# Design review: a nanobody against a YbaK domain protein

## The starting design

The target was a bacterial YbaK/aminoacyl-tRNA synthetase-associated domain-containing protein, and the binder was a 117-residue nanobody, numbered sequentially rather than by an antibody scheme. Every structure here, and every gain, loss or tie, is a computational estimate rather than a measurement.

Target sequence: MAKLGFDPSIMLKTLVVELAPSGKLAVAVVPVSYQLDFKAFASAVGAKKVTMAAPETAERATGYIVGGISPSGQKKRLPICIDESVLEQPRVLVSGERRGLSVELSPSDLVTVTGAVTAKIAC

Starting nanobody: QVQLQESGGGLVQPGGSLRLSCAASGSTFSIYSMGWYRQAPGKQRELVAAITTGGRPNYADSVKGRFTISRDNAKNTVYLQMNSLKPEDTAVYYCTALLILSLRMYWGQGTQVTVSS

Predicted structure:
Amino acid sequence: MAKLGFDPSIMLKTLVVELAPSGKLAVAVVPVSYQLDFKAFASAVGAKKVTMAAPETAERATGYIVGGISPSGQKKRLPICIDESVLEQPRVLVSGERRGLSVELSPSDLVTVTGAVTAKIAC
Amino acid sequence: QVQLQESGGGLVQPGGSLRLSCAASGSTFSIYSMGWYRQAPGKQRELVAAITTGGRPNYADSVKGRFTISRDNAKNTVYLQMNSLKPEDTAVYYCTALLILSLRMYWGQGTQVTVSS
């Protein structure tokens, strides 16, 4: 129990990235102990180049609907991709509603709930 | 942060129907992926149904064709219509909300569903 809460390979982070040349945003989900492989992410989403989104650009992304079509029918959807290594774990940790508390999920539940695609995007 | 309150649970005979509701407050509802988990006595909790921010539903195999999840962003509410209920559907049902960009998950207090003669 306590070991799972401190295992960096099952703790996840989200990264907001910018796709080139479109300028669109996307979300990568990788283990906290890994780095995003920008070239692999670009290939996975069909972009020529991927860079980290600037802080103000990432802040703007909080208004986008990730994995869905906006209520108005406008496409404000951010694609989300979860690294394949996440699926090899029996459980992953996300933050709970109280700070300092983690919630365990199965990786398949996370994919289902987010509507994410999966690919090898971490290194 | 979002607060979740379930309602609509109760006692129902096999073959009957119930509609669960989950009202959300305290945050912008439309940015959450919503779901329903259930936990029967002595069993692990399991995902029953989920609905993305864009309205795409997904179901556990054990409930496909019998349960329907939907969301009404104007009312900040997610629903679970449960038809053709079986004794094995007896559980506490929990509403969940996942904020994808921060990977933060919120849970309701749960509502009891009992399917029994």

The nanobody's Ser33, Tyr37, Leu47, Ala50, Asn58 and Leu98 covered a target helix bearing Asp109, Thr112 and Val113. CDR3 lay across neighboring strands, with Leu103 against the target's Leu12, Lys13, Thr14 and Val94, and its main chain hydrogen-bonded to target Ser95. Each mutant was made from, and compared with, the best design so far, called the working design.

## CDR3 and the target strands

R56T/M105L changed CDR2 Arg56, which grazed target Gly115, and CDR3 Met105, which rested on the target's Leu105 and paired backbones with its Ser95. With these changes introduced, predicted binding held about steady, and neither was kept. Thr56 hydrogen-bonded to target Arg77, while the new leucine preserved the backbone pairing and shifted to target Val94, for no clear net benefit.

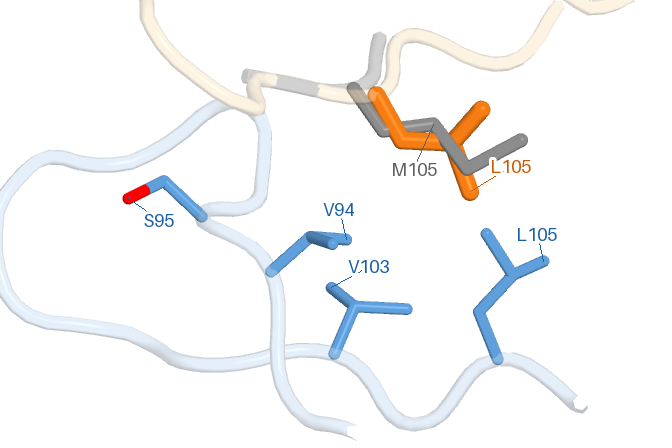
M105L near target Val94, Ser95, Val103 and Leu105, with the old side chain gray, the new one orange and target residues blue. Dashes in these pictures mark polar contacts in a single prediction; the discussion ignores those that don't recur across predictions.

S102P replaced a CDR3 serine that only brushed target Ser95. Relative to the working design, it made the modelled interaction far stronger, and it was carried forward. Proline itself merely grazed target Thr14, but its neighbors rearranged. Ile100 took over Leu101's backbone hydrogen bond to Thr14, Leu101 reached target Val16 and Met105 reached target Val103, while Leu103 lost target Lys13 and its backbone bond to Ser95. Proline restricts the main chain, so it may have held the loop in a favorable shape.

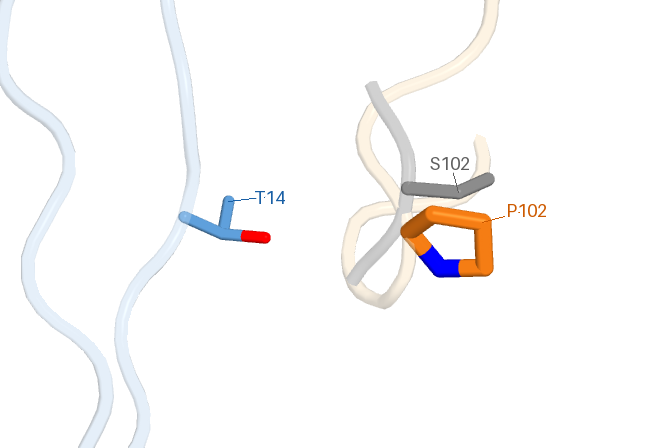
S102P beside target Thr14.

L103N altered the CDR3 leucine seated on target Leu12, Thr14 and Val94. This mutant's predicted grip was far looser than before, and it was dropped. No reliable pose emerged. Asparagine is close to leucine in size, but its amide needs hydrogen-bond partners that this largely nonpolar patch probably could not supply.

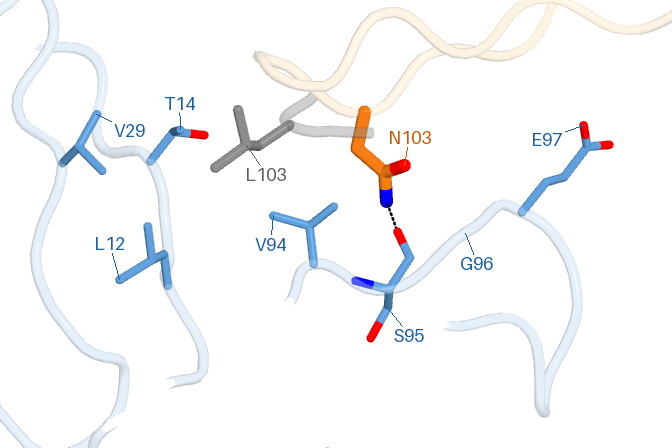
L103N among target Leu12, Thr14, Val29, Val94 and Ser95.

## The target's loop and helix

T53H changed a CDR2 threonine that lay against Ile65 in a target loop and hydrogen-bonded to the backbone of Val66 and Gly67. It brought a loss in predicted affinity and was not kept. Histidine touched Ile65 and Val66 and retained the Gly67 bond, but not the bond to Val66. The ring may have matched the loop's backbone less well than a compact hydroxyl did.

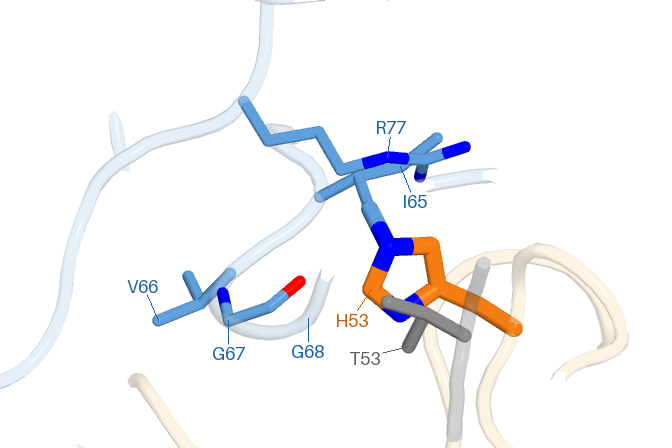
T53H beside target Ile65, Val66, Gly67, Gly68 and Arg77.

L98R replaced the CDR3 leucine resting on Val113 of the target helix. With arginine introduced, predicted binding became far looser, and Leu98 stayed. The mutant could not be placed with confidence. Burying a long, charged side chain against valine was probably costly, even with target Asp109 nearby.

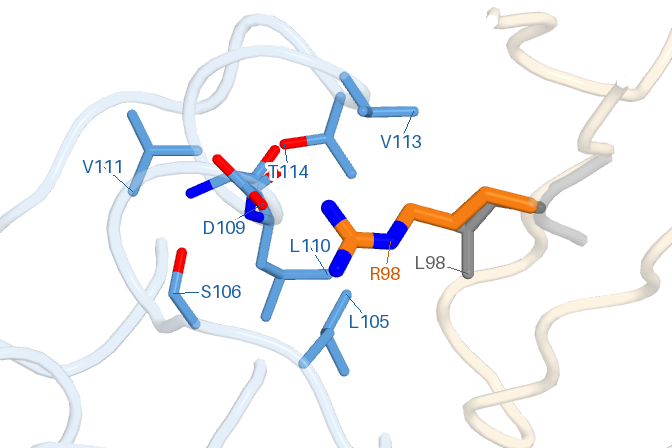
L98R, laid onto the earlier design's pose, near target Leu105, Asp109, Leu110, Val113 and Thr114.

I100G removed a CDR3 side chain that contacted target Val66, Ile80 and Thr114, at a residue whose backbone bonded to target Thr14. It made the computed interaction weaker and was discarded. Glycine only skimmed Thr14, Val27 and Val66, and neighboring Leu101 lost its hold on the latter two. New contacts elsewhere, including a Thr53 bond to target Arg77, apparently did not offset the lost packing and a more flexible loop.

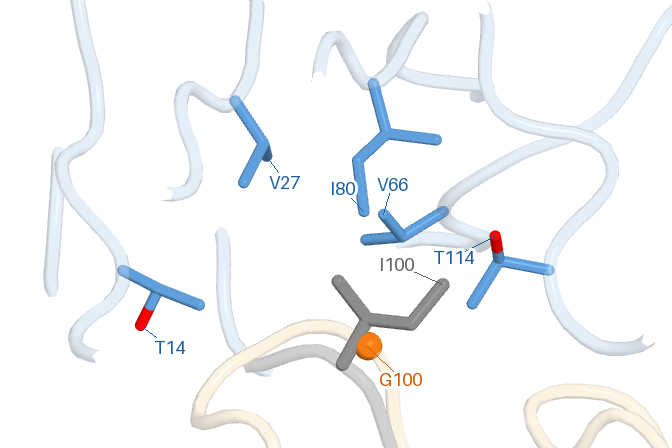
I100G among target Thr14, Val27, Val66, Ile80 and Thr114.

S33A/G54A changed CDR1 Ser33, which touched target Val113 and hydrogen-bonded to its backbone, and CDR2 Gly54, which skimmed target Gly67, Gly68 and Ile69. The modelled grip was tighter than before, and both alanines joined the working design. Ala33 still met Val113, Ala54 grazed Gly68 and Arg77, and Thr53 gained a hydrogen bond to Arg77. However, Ile100 lost its Thr14 bond and Ile80 contact, and Leu101 left target Val27. A less polar contact at 33 or a stiffer CDR2 could have helped, but neither change was tested alone.

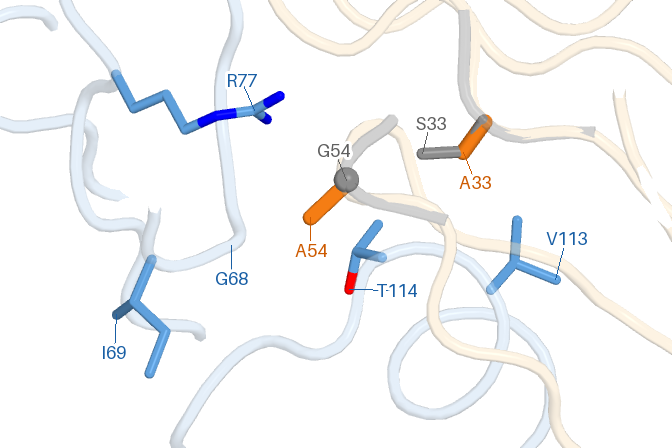
S33A/G54A with target Gly68, Ile69, Arg77, Val113 and Thr114.

I51V/T53R altered CDR2 Ile51, marginally in touch with target Val113, and Thr53, which now met target Ile65, the Val66 backbone and Arg77. Predicted affinity fell sharply, and the pair was rejected. Val51 made no lasting contact, while Arg53 gave up the threonine's hydrogen bonds and lay against Arg77. Those lost bonds and the adjacent positive charges were plausible causes, though a share for I51V could not be excluded.

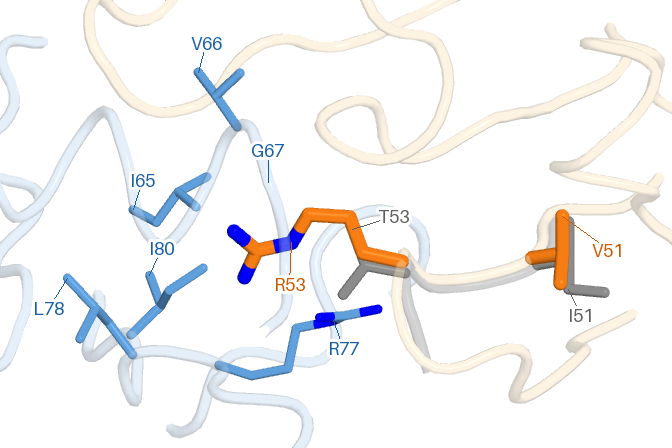
I51V/T53R with target Ile65, Val66, Gly67, Arg77, Leu78 and Ile80.

## The patch around target Val94 and its surroundings

I31F/L103S changed CDR1 Ile31, which leaned on target Ile65, and Leu103, still on target Leu12, Thr14 and Val94. Introducing both gave far looser predicted binding, and neither was kept. There was no dependable pose to inspect. A small polar residue at 103 fitted the pattern of L103N, although the bulkier Phe31 might also have interfered.

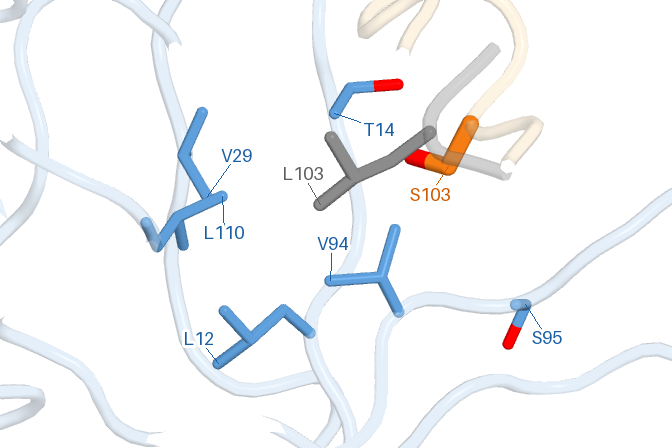
L103S among target Leu12, Thr14, Val29, Val94, Ser95 and Leu110.

L98F/L103F put aromatic rings in place of the CDR3 leucines on target Val113 and on the Leu12, Thr14 and Val94 patch. The modelled interaction was far weaker than the working design's, so both leucines stayed. Phe98 still met Val113, but Phe103 left Leu12 and Thr14 for Val94 and Leu110. Leu101 gained a backbone bond to target Gly63, whereas Arg104 lost contacts with target Ser95 and Gly96, and Tyr37 lost packing on target Asp109. One or both rings probably pushed the interface out of register.

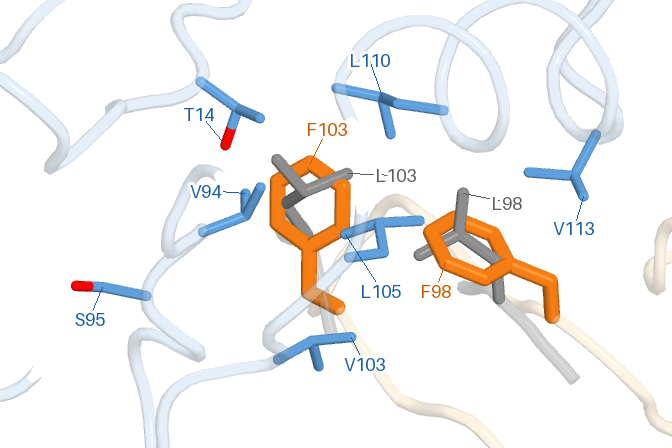
L98F/L103F with target Thr14, Val94, Leu105, Leu110 and Val113.

A33S/L103I restored serine at the alanine on target Val113 and swapped Leu103, on its usual patch, for its isomer. The predicted grip was looser than before, and the pair was set aside. Ser33 regained its bond to the Val113 backbone, Ile103 kept leucine's partners and added target Lys13, and Ile100 recovered target Thr14 and Ile80. These added contacts did not explain the loss, which could have come from either change.

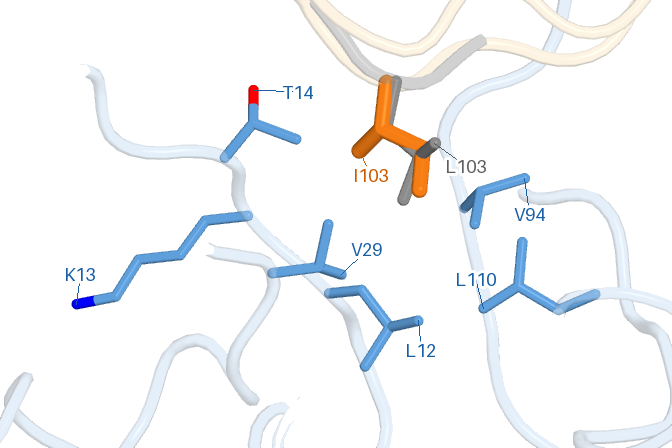
L103I among target Leu12, Lys13, Thr14, Val29, Val94 and Leu110.

I31L/M105L changed Ile31, on target Ile65, and Met105, which touched target Val103 and paired backbones with Ser95. The result was a gain in predicted affinity, and both changes entered the working design. Leu31 stayed on Ile65, while the new Leu105 kept the backbone bond but lost Val103, so the contacts offered no clear reason. M105L had earlier been part of a tie, but with another partner and background, which left the credit unassigned.

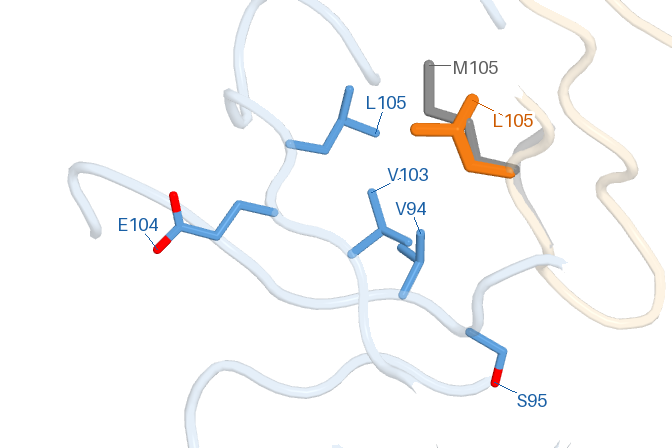
M105L beside target Val94, Ser95, Val103, Glu104 and Leu105.

## CDR2 and CDR3 across the site

T52L enlarged a CDR2 threonine that lightly touched the target from Thr112 to Gly115. With leucine introduced, predicted binding loosened, and Thr52 was retained. Leu52 brushed both the target's loop and its helix without settling on either. Leu31 moved from target Ile65 to Gly63, Ala33 lost target Val113, and Thr53 lost its bond to target Val66. Despite some CDR3 gains, the extra bulk seemed to displace useful neighbors.

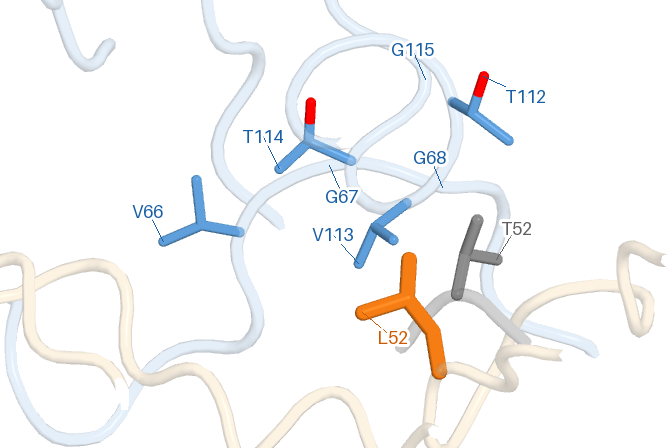
T52L with target Val66 to Gly68 and Thr112 to Gly115.

L103M/L105F changed Leu103, on target Leu12, Thr14 and Val94, and the nanobody's Leu105, backbone-bonded to target Ser95. The computed interaction was neither clearly stronger nor weaker, so the working design stood. Met103 kept Thr14 and Val94 and traded Leu12 for target Val29 and Leu110. Phe105 preserved the backbone bond and reached the target's Val103 and Leu105, while Arg104 lost packing on target Gly96. Flexible, nonpolar methionine appeared tolerable, though the two changes may have offset each other.

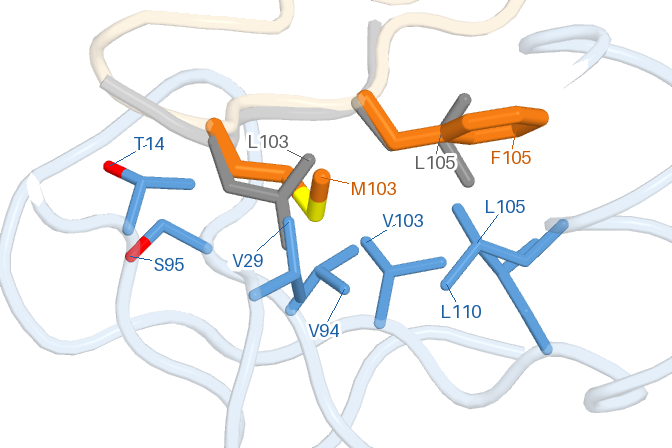
L103M/L105F with target Thr14, Val29, Val94, Ser95, Val103, Leu105 and Leu110.

L103N was tried again in the updated working design, where Leu103 still met target Leu12, Thr14 and Val94. The predicted grip was far looser than before, and the change was rejected. Again no trustworthy pose appeared, suggesting that the changes adopted in between had not eased the need for a nonpolar residue here.

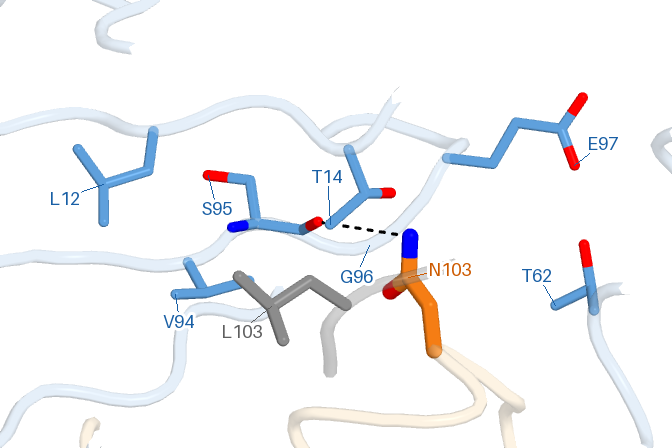
L103N near target Leu12, Thr14, Thr62, Val94 and Ser95.

T53S removed the methyl group from the threonine that lay on target Ile65 and bonded to the Val66 backbone and Arg77. It produced a loss in predicted affinity and was not adopted. Despite its hydroxyl, serine formed neither bond and only grazed Ile65 and Val66, although CDR3 regained target Thr14, Val27 and Ile80. Threonine's methyl probably both supplied packing and oriented the hydroxyl.

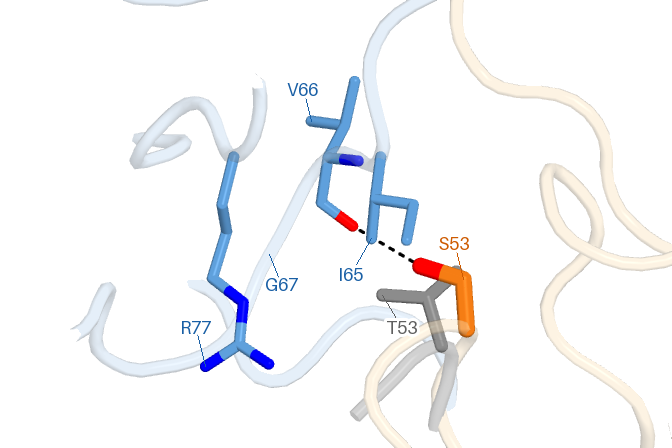
T53S beside target Ile65, Val66, Gly67 and Arg77.

## What the target wants

The best design carried I31L/S33A/G54A/S102P/M105L. Its modelled interface was confident, and it was predicted to bind far better than the start.

Final nanobody: QVQLQESGGGLVQPGGSLRLSCAASGSTFSLYAMGWYRQAPGKQRELVAAITTAGRPNYADSVKGRFTISRDNAKNTVYLQMNSLKPEDTAVYYCTALLILPLRLYWGQGTQVTVSS

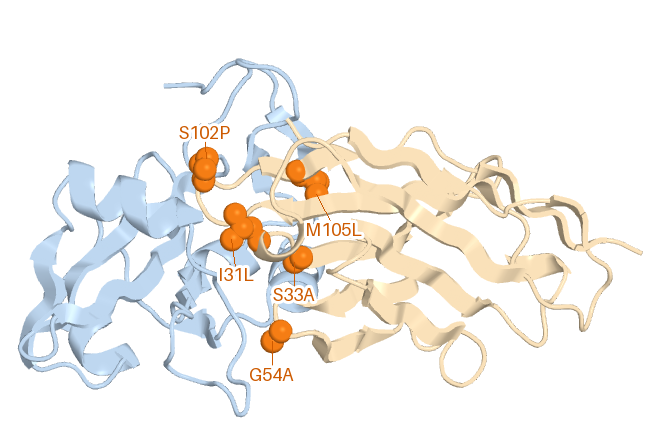
The final complex, with the target pale blue, the nanobody pale orange and side chains that differ from the start as orange spheres.

The predictions favored a CDR3 with proline at 102 and aliphatic side chains around it: Leu98 on target Val113, Ile100 on target Val66 and Thr114, and Leu103 on target Leu12, Thr14 and Val94. Methionine at 103 passed in one pairing. Position 105 held its backbone bond to target Ser95 with methionine, leucine or phenylalanine. Leu101 and the framework's Tyr37 and Leu47 also sat in the final interface but were never varied.

At the target's Ile65 loop, the predictions preferred Thr53, which combined compact packing with hydrogen bonding. Ala33 with Ala54, and Leu31 with Leu105, were supported only as pairs.

They disfavored polar residues at 103, arginine at 98, phenylalanines at both 98 and 103, glycine at 100, leucine at 52 and every replacement tried at 53. Extra contacts alone were a poor guide, since the nanobody's Ile100 regained its bond to target Thr14 in several mutants predicted to bind less well.